# Design review: a minibinder against a cysteine-rich domain-containing protein

Target sequence: MFKKWLKKLGGGNTLYYPGCVTRYALPEVQERYERLLKRANIDFIILPGELQCCGSPVKRAGYHQDFERLKAKNLETFARFSIGKIITNCPGCYHTLKNEYQLEVYHTTQVLSEKILTSRSKLEWDVKLPITYHDPCHLGRWSDIYEEPRRLLDHAGWQVVELPDNRAMSLCCGAGGGVKSNYPDLANAIAQARLAQVNNGRLCTACPLCYAHFKENAGDIQVMEFSETLLQDGDERR

Starting binder: SPIALAREIRDDVGQLTSSQAIEILEAVYRRFPMQVDIRDVDRIRALLRSPSPDDYREAIRQFRRLLQNLIDALEAQ

Folding the sequences together gives this model.
């Protein structure tokens, strides 16, 4: 009885890890990914108040001791809550948790693509609008995830329009590497140059940092976070 | 099933020692951190650490209530 209960309770958890930009600046993005993961029948937990930054920006800025402290704190938390798998919508956290922490980590586009597209549930979609997808560098070049977001957009009924420089050739959004904080005019110019390639008025991306940066520079272009593209009227038709 | 497990624990948790009950309480919180209030966990743990048989009985009553609230939250999802 007691040992059986402990075993069943401690069978390893899947953590949804939203990352710092999502947690502190984009709580609506976190809510949408929680809904999407539930809709995909993924059993997951979140740990409000328990998680630290993954340390990607801290390490990239050269603060290696601070990165190791953050990593050690997070590993202690993951052990305490028996975390066996991590799902994240942040490409920077995906790369860092997978490669620096050496954990079993998946991006939300990988998990949703596998679960939603293999479901017998068919979205009969009325989204028949064009949308442009921007490949984030930490998801594309760094992590080799290109087709999962495109398959999800197609499944939801979007007409994907490719940018001239797509996939491995994708241009930077301008926000990463400390450029936004140290050189804001340059960061904005880079985002505006990327947005100038959008000819259908609508851009989406699966990186919270790129999303926030493009949205600040959008002008008349509708900028969508990737979760918004999957929670249209497809499941809630009027 | 998480709901079936929570019901099984709720029904029989009074058969545990205080030490065993603390371990299950903490494992329940780790498994369901969104549905279980840490303040309830802390209160029940304090009662289970008391040598008083009255405090043990009160701890088990509160633990069963915590598990019922968990079951209700899981059924509402």
């Amino acid at each position: 009885m007691f040992k059986k209960w402990l075993k069943k309770l401690g069978g390893g958890n899947t953590l949804y890890y939203p990352g710092c930009v999502t947690r502190y600046a984009l709580p609506e993005v976190q809510e949408r990914y929680e809904r999407l993961l539930k809709r995909a029948n993924i059993d997951f937990i979140i740990l409000p108040g328990e998680l630290q930054c993954c340390g990607s920006p801290v390490k990239r800025a050269g603060y290696h001791q601070d990165f190791e402290r953050l990593k050690a704190k997070n590993l202690e938390t993951f052990a305490r809550f028996s975390i066996g798998k991590i799902i994240t919508n942040c490409p920077g956290c995906y790369h860092t948790l997978k490669n620096e922490y050496q954990l079993e980590v998946y991006h939300t586009t990988q998990v949703l693509s596998e679960k939603i597209l293999t479901s017998r549930s068919k979205l009969e979609w009325d989204v028949k609008l064009p949308i442009t997808y921007h490949d984030p560098c930490h998801l594309g070049r760094w992590s080799d995830i290109y087709e999962e977001p495109r398959r999800l957009l197609d499944h939801a009924g979007w007409q994907v329009v490719e940018l001239p420089d797509n996939r491995a050739m994708s241009l930077c959004c301008g926000a990463g590497g400390g450029v936004k904080s140290n050189y804001p005019d340059l960061a904005n110019a880079i985002a505006q140059a990327r947005l100038a390639q959008v000819n259908n008025g609508r851009l989406c991306t699966a990186c919270p940092l790129c999303y926030a940066h493009f949205k600040e520079n959008a002008g008349d272009i509708q900028v969508m976070e990737f979760s918004e593209t999957l929670l249209q009227d497809g499941d809630e038709r009027r | 099933s998480p709901i079936a497990l929570a019901r099984e624990i709720r029904d029989d948790v009074g058969q545990l020692t205080s030490s065993q009950a603390i371990e299950i309480l903490e494992a329940v919180y780790r498994r369901f951190p969104m549905q279980v209030d840490i303040r309830d966990v802390d209160r029940i743990r304090a009662l289970l650490r008391s040598p008083s048989p009255d405090d043990y009985r009160e701890a088990i009553r509160q633990f069963r209530r915590l598990l019922q609230n968990l079951i209700d939250a899981l059924e509402a999802q």

Every structure and binding effect described here was computed, not measured.

## Step 1: D12Y

Asp12, in the binder's first helix, lay against target Met1 and Trp5. Against the starting design, the initial reference, the predicted outcome for D12Y was a wash. Tyrosine met the same two residues, suggesting room for a ring but little reward from it alone. The change was not kept.

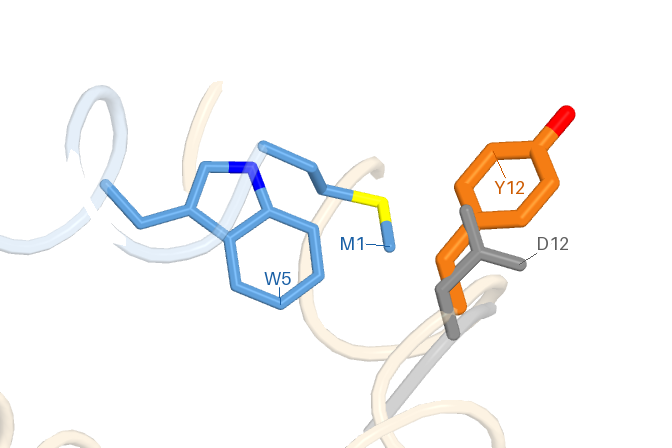
D12Y beside target Met1 and Trp5, with the old side chain gray, the new one orange and target residues blue. Dashes in these pictures mark polar contacts in a single prediction; the discussion ignores those that don't recur across predictions.

## Step 2: L5E/A27F

Binder Leu5 rested on target Lys8 and Leu9, and second-helix Ala27 also met Leu9. L5E/A27F lowered predicted affinity. No reliable pose emerged. A charge beside Leu9 or a bulky ring replacing alanine could each have disturbed this nonpolar patch.

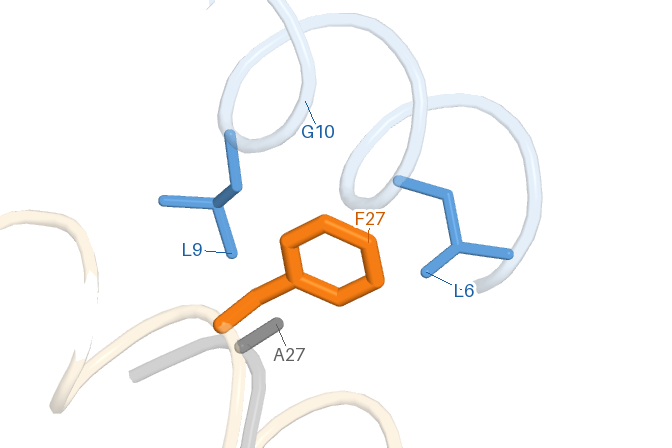
A27F with target Leu6, Leu9 and Gly10.

## Step 3: E8W/R30N/R31T

Binder Glu8 lay against target Trp5 and hydrogen-bonded to it. Arg30 grazed target Asn13, Arg80 and Phe81, while Arg31 contacted Leu9 and formed a salt bridge with Asp43. With E8W/R30N/R31T, the binder ended up binding worse in the prediction. Its placement was uncertain. Losing polar contacts may have contributed, but no change could be singled out.

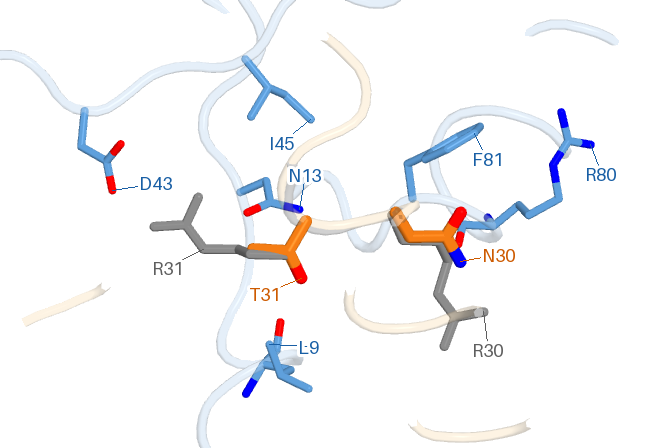
R30N/R31T laid onto the earlier pose, near target Leu9, Asn13, Asp43 and Phe81.

## Step 4: E23I

Glu23, in the binder's second helix, touched target Phe2. The E23I variant was predicted to associate about as readily as the reference. Isoleucine reached both Phe2 and Leu6, yet the extra nonpolar contact brought no evident benefit, and the change was set aside.

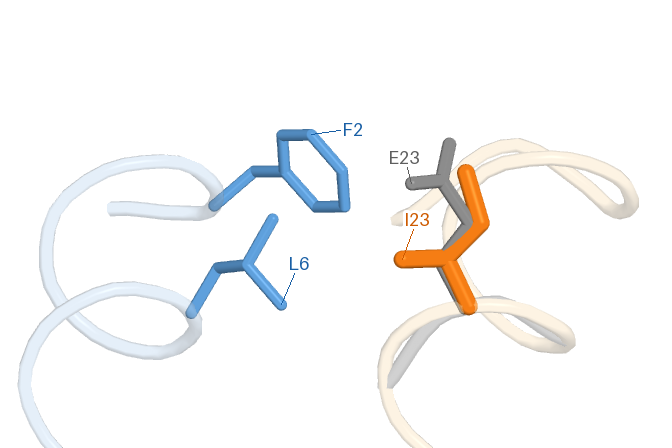
E23I near target Phe2 and Leu6, with the old binder laid onto the new pose.

## Step 5: Q15I/E23V/A27M

Binder Gln15, Glu23 and Ala27 contacted target Met1, Phe2 and Leu9, respectively. Predicted affinity for Q15I/E23V/A27M was compromised. The model found no dependable arrangement. Both variants that enlarged Ala27 lost ground, which hinted at limited space, though both carried other changes.

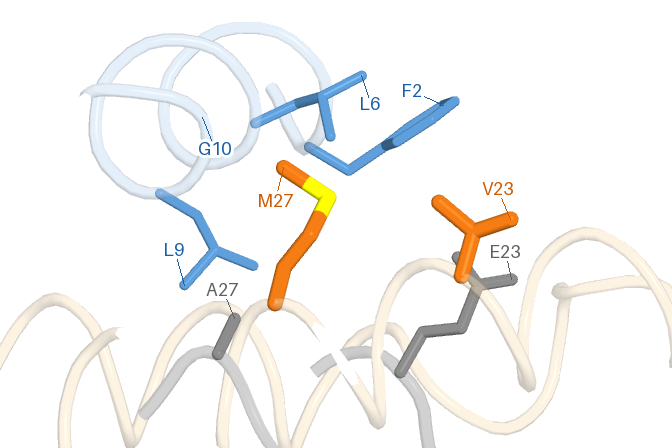
A27M/E23V with target Phe2, Leu6, Leu9 and Gly10.

## Step 6: P2R/E8D/P33V

Pro2, at the start of the binder's first helix, had no lasting target contact. Glu8 hydrogen-bonded to target Trp5, and loop residue Pro33 brushed Ile45. Relative to the reference, P2R/E8D/P33V was a predicted gain.

Arg2 formed a salt bridge and a backbone hydrogen bond with target Asp43, and also bonded to the backbone of Phe44. Asp8 preserved the Trp5 bond, and Val33 settled against Phe81. Binder Arg31 gave up Asp43 and gained bonds to the backbone of target Lys8 and Gly12, while Arg30 gained a backbone bond with Ser82. The wider footprint plausibly helped, though this step could not apportion credit. All three changes entered the new reference.

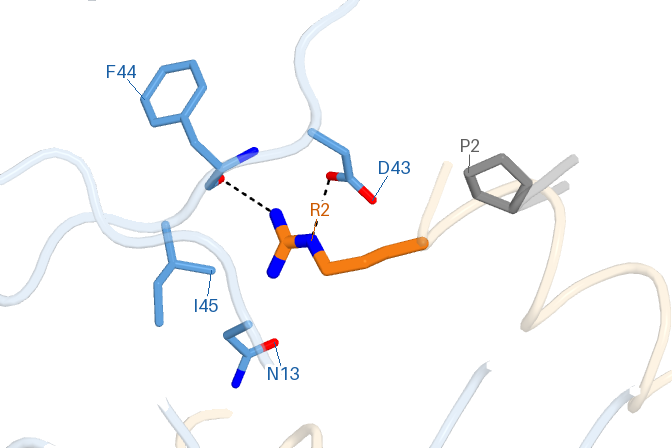
P2R with target Asn13, Asp43, Phe44 and Ile45.

## Step 7: F32R

Phe32, in the loop after the binder's second helix, only skimmed target Leu9. F32R sharply lowered predicted affinity. No trustworthy pose remained. So slight a contact did not explain the loss; the ring may have supported the binder's own fold.

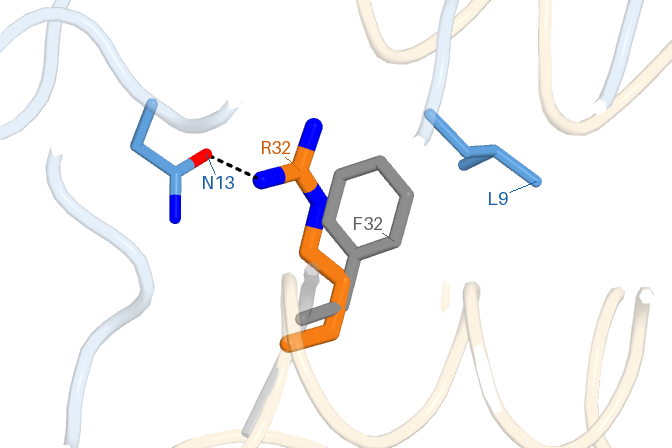
F32R with target Leu9 and Asn13.

## Step 8: L16R

Leu16, in the loop between the binder's first two helices, nestled against target Phe2 and Trp5. With L16R, the binder was expected to bind far worse. Arginine scarcely reached Phe2. Binder Asp8 also lost its Trp5 hydrogen bond, and Asp12 and Gln15 lost touch with Met1. Leucine's fit against the two rings probably held this end of the interface in place.

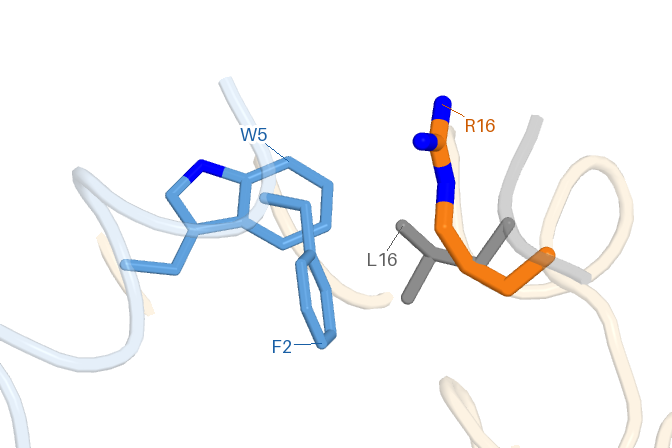
L16R with target Phe2 and Trp5.

## Step 9: R2A

Binder Arg2 engaged target Asp43 and the backbone of Phe44. The R2A variant was predicted to associate less readily than the reference. Alanine made only glancing contact with Asp43. Binder Arg31 returned to that acid but lost its bonds to the backbone of target Lys8 and Gly12, and Arg30 gained a backbone bond with Asn13. This single change showed that Arg2 contributed, probably through its reach and positive charge.

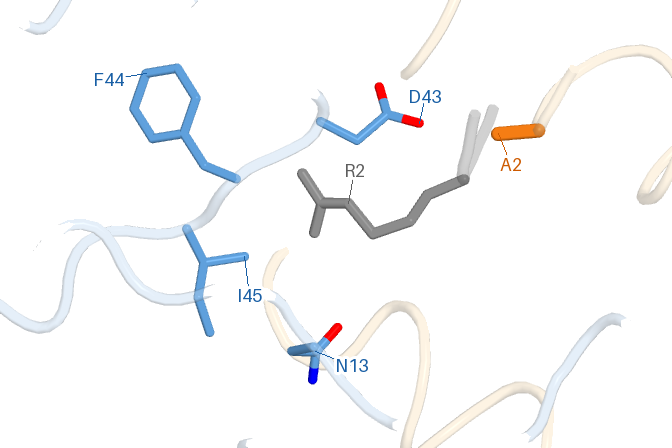
R2A with target Asn13, Asp43, Phe44 and Ile45.

## Step 10: L5F/Q15L/E23D

Binder Leu5 sat against target Lys8 and Leu9, Gln15 against Met1, and Glu23 against Phe2. Computed affinity for L5F/Q15L/E23D was severely compromised. The binder could not be placed with confidence. Phenylalanine may have fitted poorly in leucine's space, but either companion change could have been responsible.

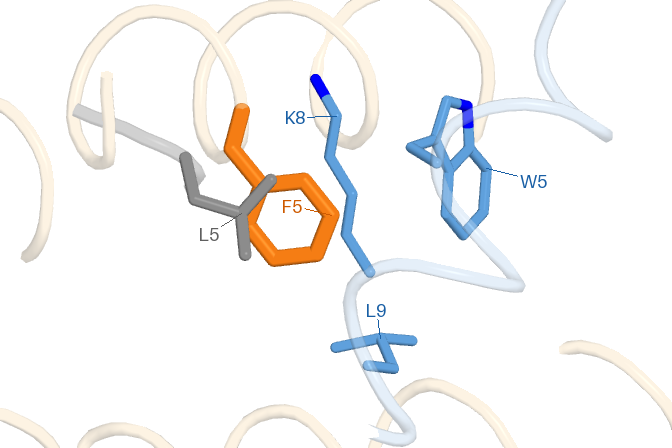
L5F with target Trp5, Lys8 and Leu9.

## Step 11: L5P/F32H

Binder Leu5 covered target Lys8 and Leu9, and Phe32 lay just within reach of Leu9. Compared with the reference, L5P/F32H was a large predicted loss. No convincing complex formed. Proline can disrupt a helix, and histidine, like arginine earlier, may have been too polar to replace Phe32.

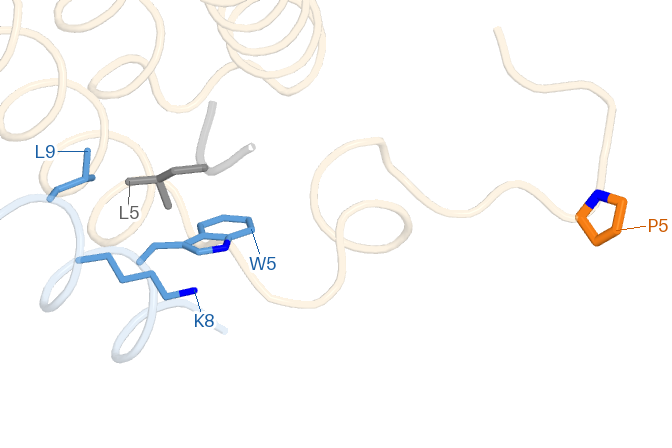
L5P laid onto the earlier pose, near target Trp5, Lys8 and Leu9.

## Step 12: L5V/R31G

Binder Leu5 contacted target Lys8 and Leu9. Arg31 lay along Leu9, Gly12 and Asn13, hydrogen-bonding to all three and to Lys8. L5V/R31G cut predicted affinity steeply. The pose was left unresolved. Both replacements were smaller and less suited to a helix, so lost packing and weakened structure were both plausible causes.

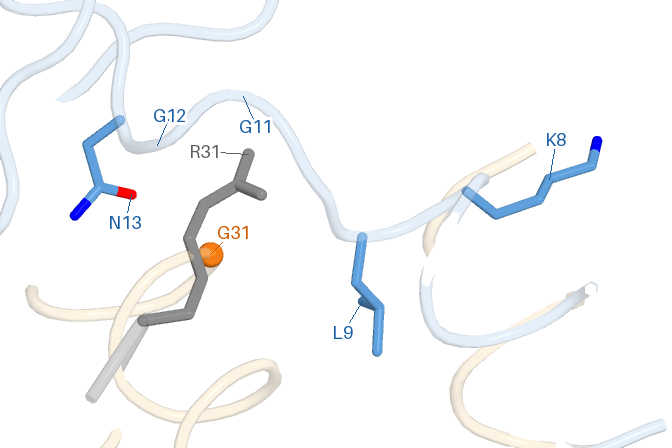
R31G with target Lys8, Leu9, Gly11, Gly12 and Asn13.

## Step 13: R2E/L16N/Q20R

Binder Arg2 paired with target Asp43, Leu16 met Phe2 and Trp5, and second-helix Gln20 touched Phe2. R2E/L16N/Q20R left the binder binding far worse in the model. No credible pose was found. Glutamate could have repelled Asp43, and asparagine likely suited the aromatic patch poorly. The effect of Q20R could not be separated.

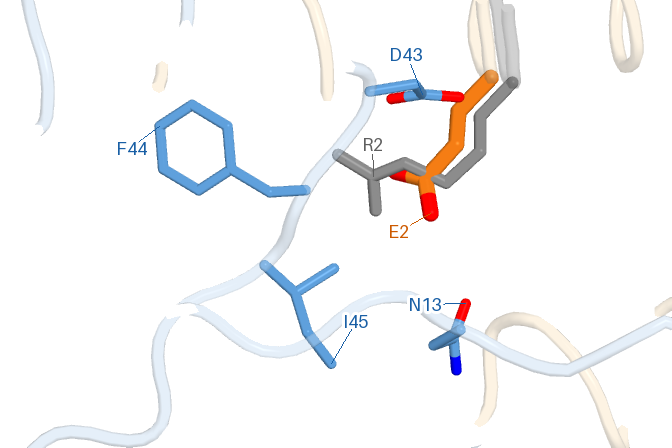
R2E laid onto the earlier pose, near target Asn13, Asp43, Phe44 and Ile45.

## Step 14: R2H/L16M/E23K

Binder Arg2 held target Asp43 and Phe44, while Leu16 and Glu23 shared Phe2, with Leu16 also on Trp5. The R2H/L16M/E23K variant was predicted to associate much less readily than the reference. Its position on the target was unclear. Shorter, mostly uncharged histidine was unlikely to preserve the salt bridge, though the altered shape at 16 or reversed charge at 23 might also have mattered.

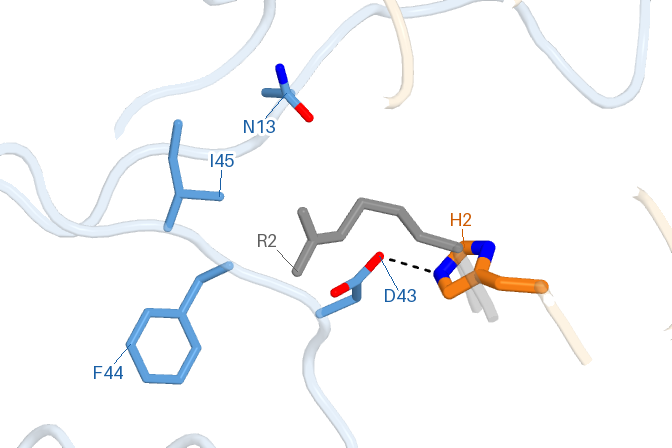
R2H with target Asn13, Asp43, Phe44 and Ile45.

## Step 15: D12Y/V28T

Binder Asp12 bordered target Met1 and Trp5, and second-helix Val28 pressed on Leu9. Predicted affinity for D12Y/V28T was improved. Tyr12 kept both partners, while Thr28 only grazed Leu9, so the contacts offered no clear explanation. D12Y alone had been neutral in the starting design; the gain could have come from threonine, the pairing or the altered background. Both changes passed into the new reference.

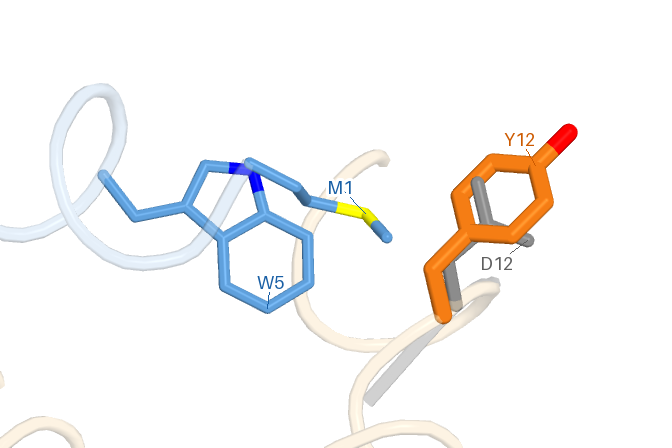
D12Y with target Met1 and Trp5.

## Step 16: I24E

Ile24, in the binder's second helix, touched four target residues: Phe2, Trp5, Leu6 and Leu9. Against the reference, I24E was a heavy predicted loss. No well-defined pose survived. Burying a carboxylate in the middle of this hydrophobic face was the likely cost.

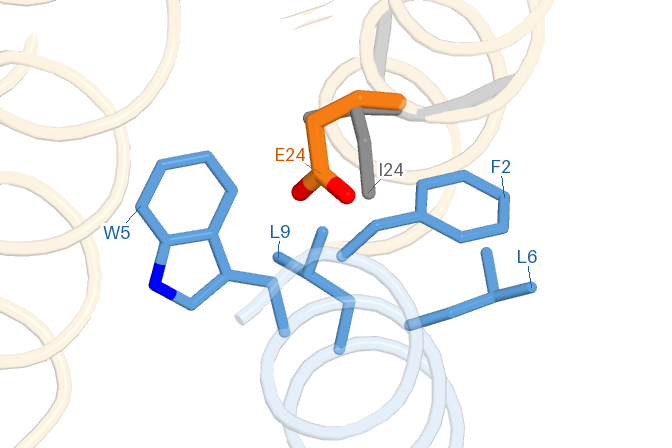
I24E laid onto the earlier pose, near target Phe2, Trp5, Leu6 and Leu9.

## Step 17: R31L

Binder Arg31 ran along target Leu9, Gly12 and Asn13, hydrogen-bonding to Asn13 and to the backbone of Lys8, Leu9 and Gly12. R31L raised predicted affinity. Leucine kept the packing and a backbone bond with Asn13 but shed the other hydrogen bonds. Those were evidently dispensable: leucine may have covered the same surface without the cost of shielding a charge from water. The change was kept.

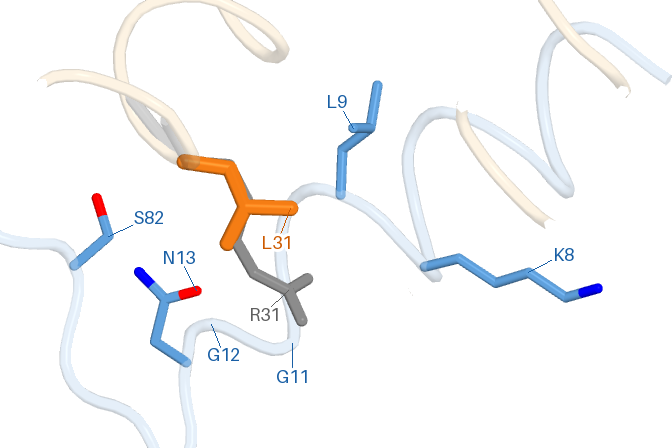
R31L with target Lys8, Leu9, Gly12, Asn13 and Ser82.

## The resulting design

The best design carried P2R/E8D/D12Y/V28T/R31L/P33V. It had a confidently modelled interface and was predicted to bind far better than the starting binder.

Final binder: SRIALARDIRDYVGQLTSSQAIEILEATYRLFVMQVDIRDVDRIRALLRSPSPDDYREAIRQFRRLLQNLIDALEAQ

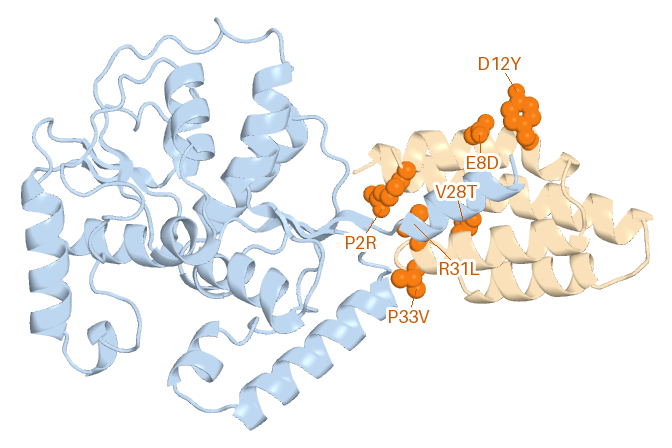
The final complex, with the target pale blue, the binder pale orange and side chains that differ from the start as orange spheres.

## What this target wants

The predictions favored hydrophobic cover for the target's helical face of Phe2, Trp5, Leu6 and Leu9. Binder Ile24 and Leu16 carried that contact, supported by Leu5, Ile9 and Ala27. Leucine at 31 extended it toward target Gly12 and Asn13, and binder Val33 and Met34 covered Phe81.

Polar groups were favored where they had specific partners. Binder Arg2 supplied a long, positive side chain for target Asp43 and also bonded to Asn13 in the final complex. Either acid at binder position 8 could hydrogen-bond to Trp5. Tyr12 and Thr28 were favored as a pair, while position 23 tolerated isoleucine without benefit.

The predictions argued most clearly against charge at binder positions 16, 24 and 32, and against trimming Arg2. Replacing Leu5 or enlarging Ala27 also looked unfavorable, although those changes were only tested alongside others.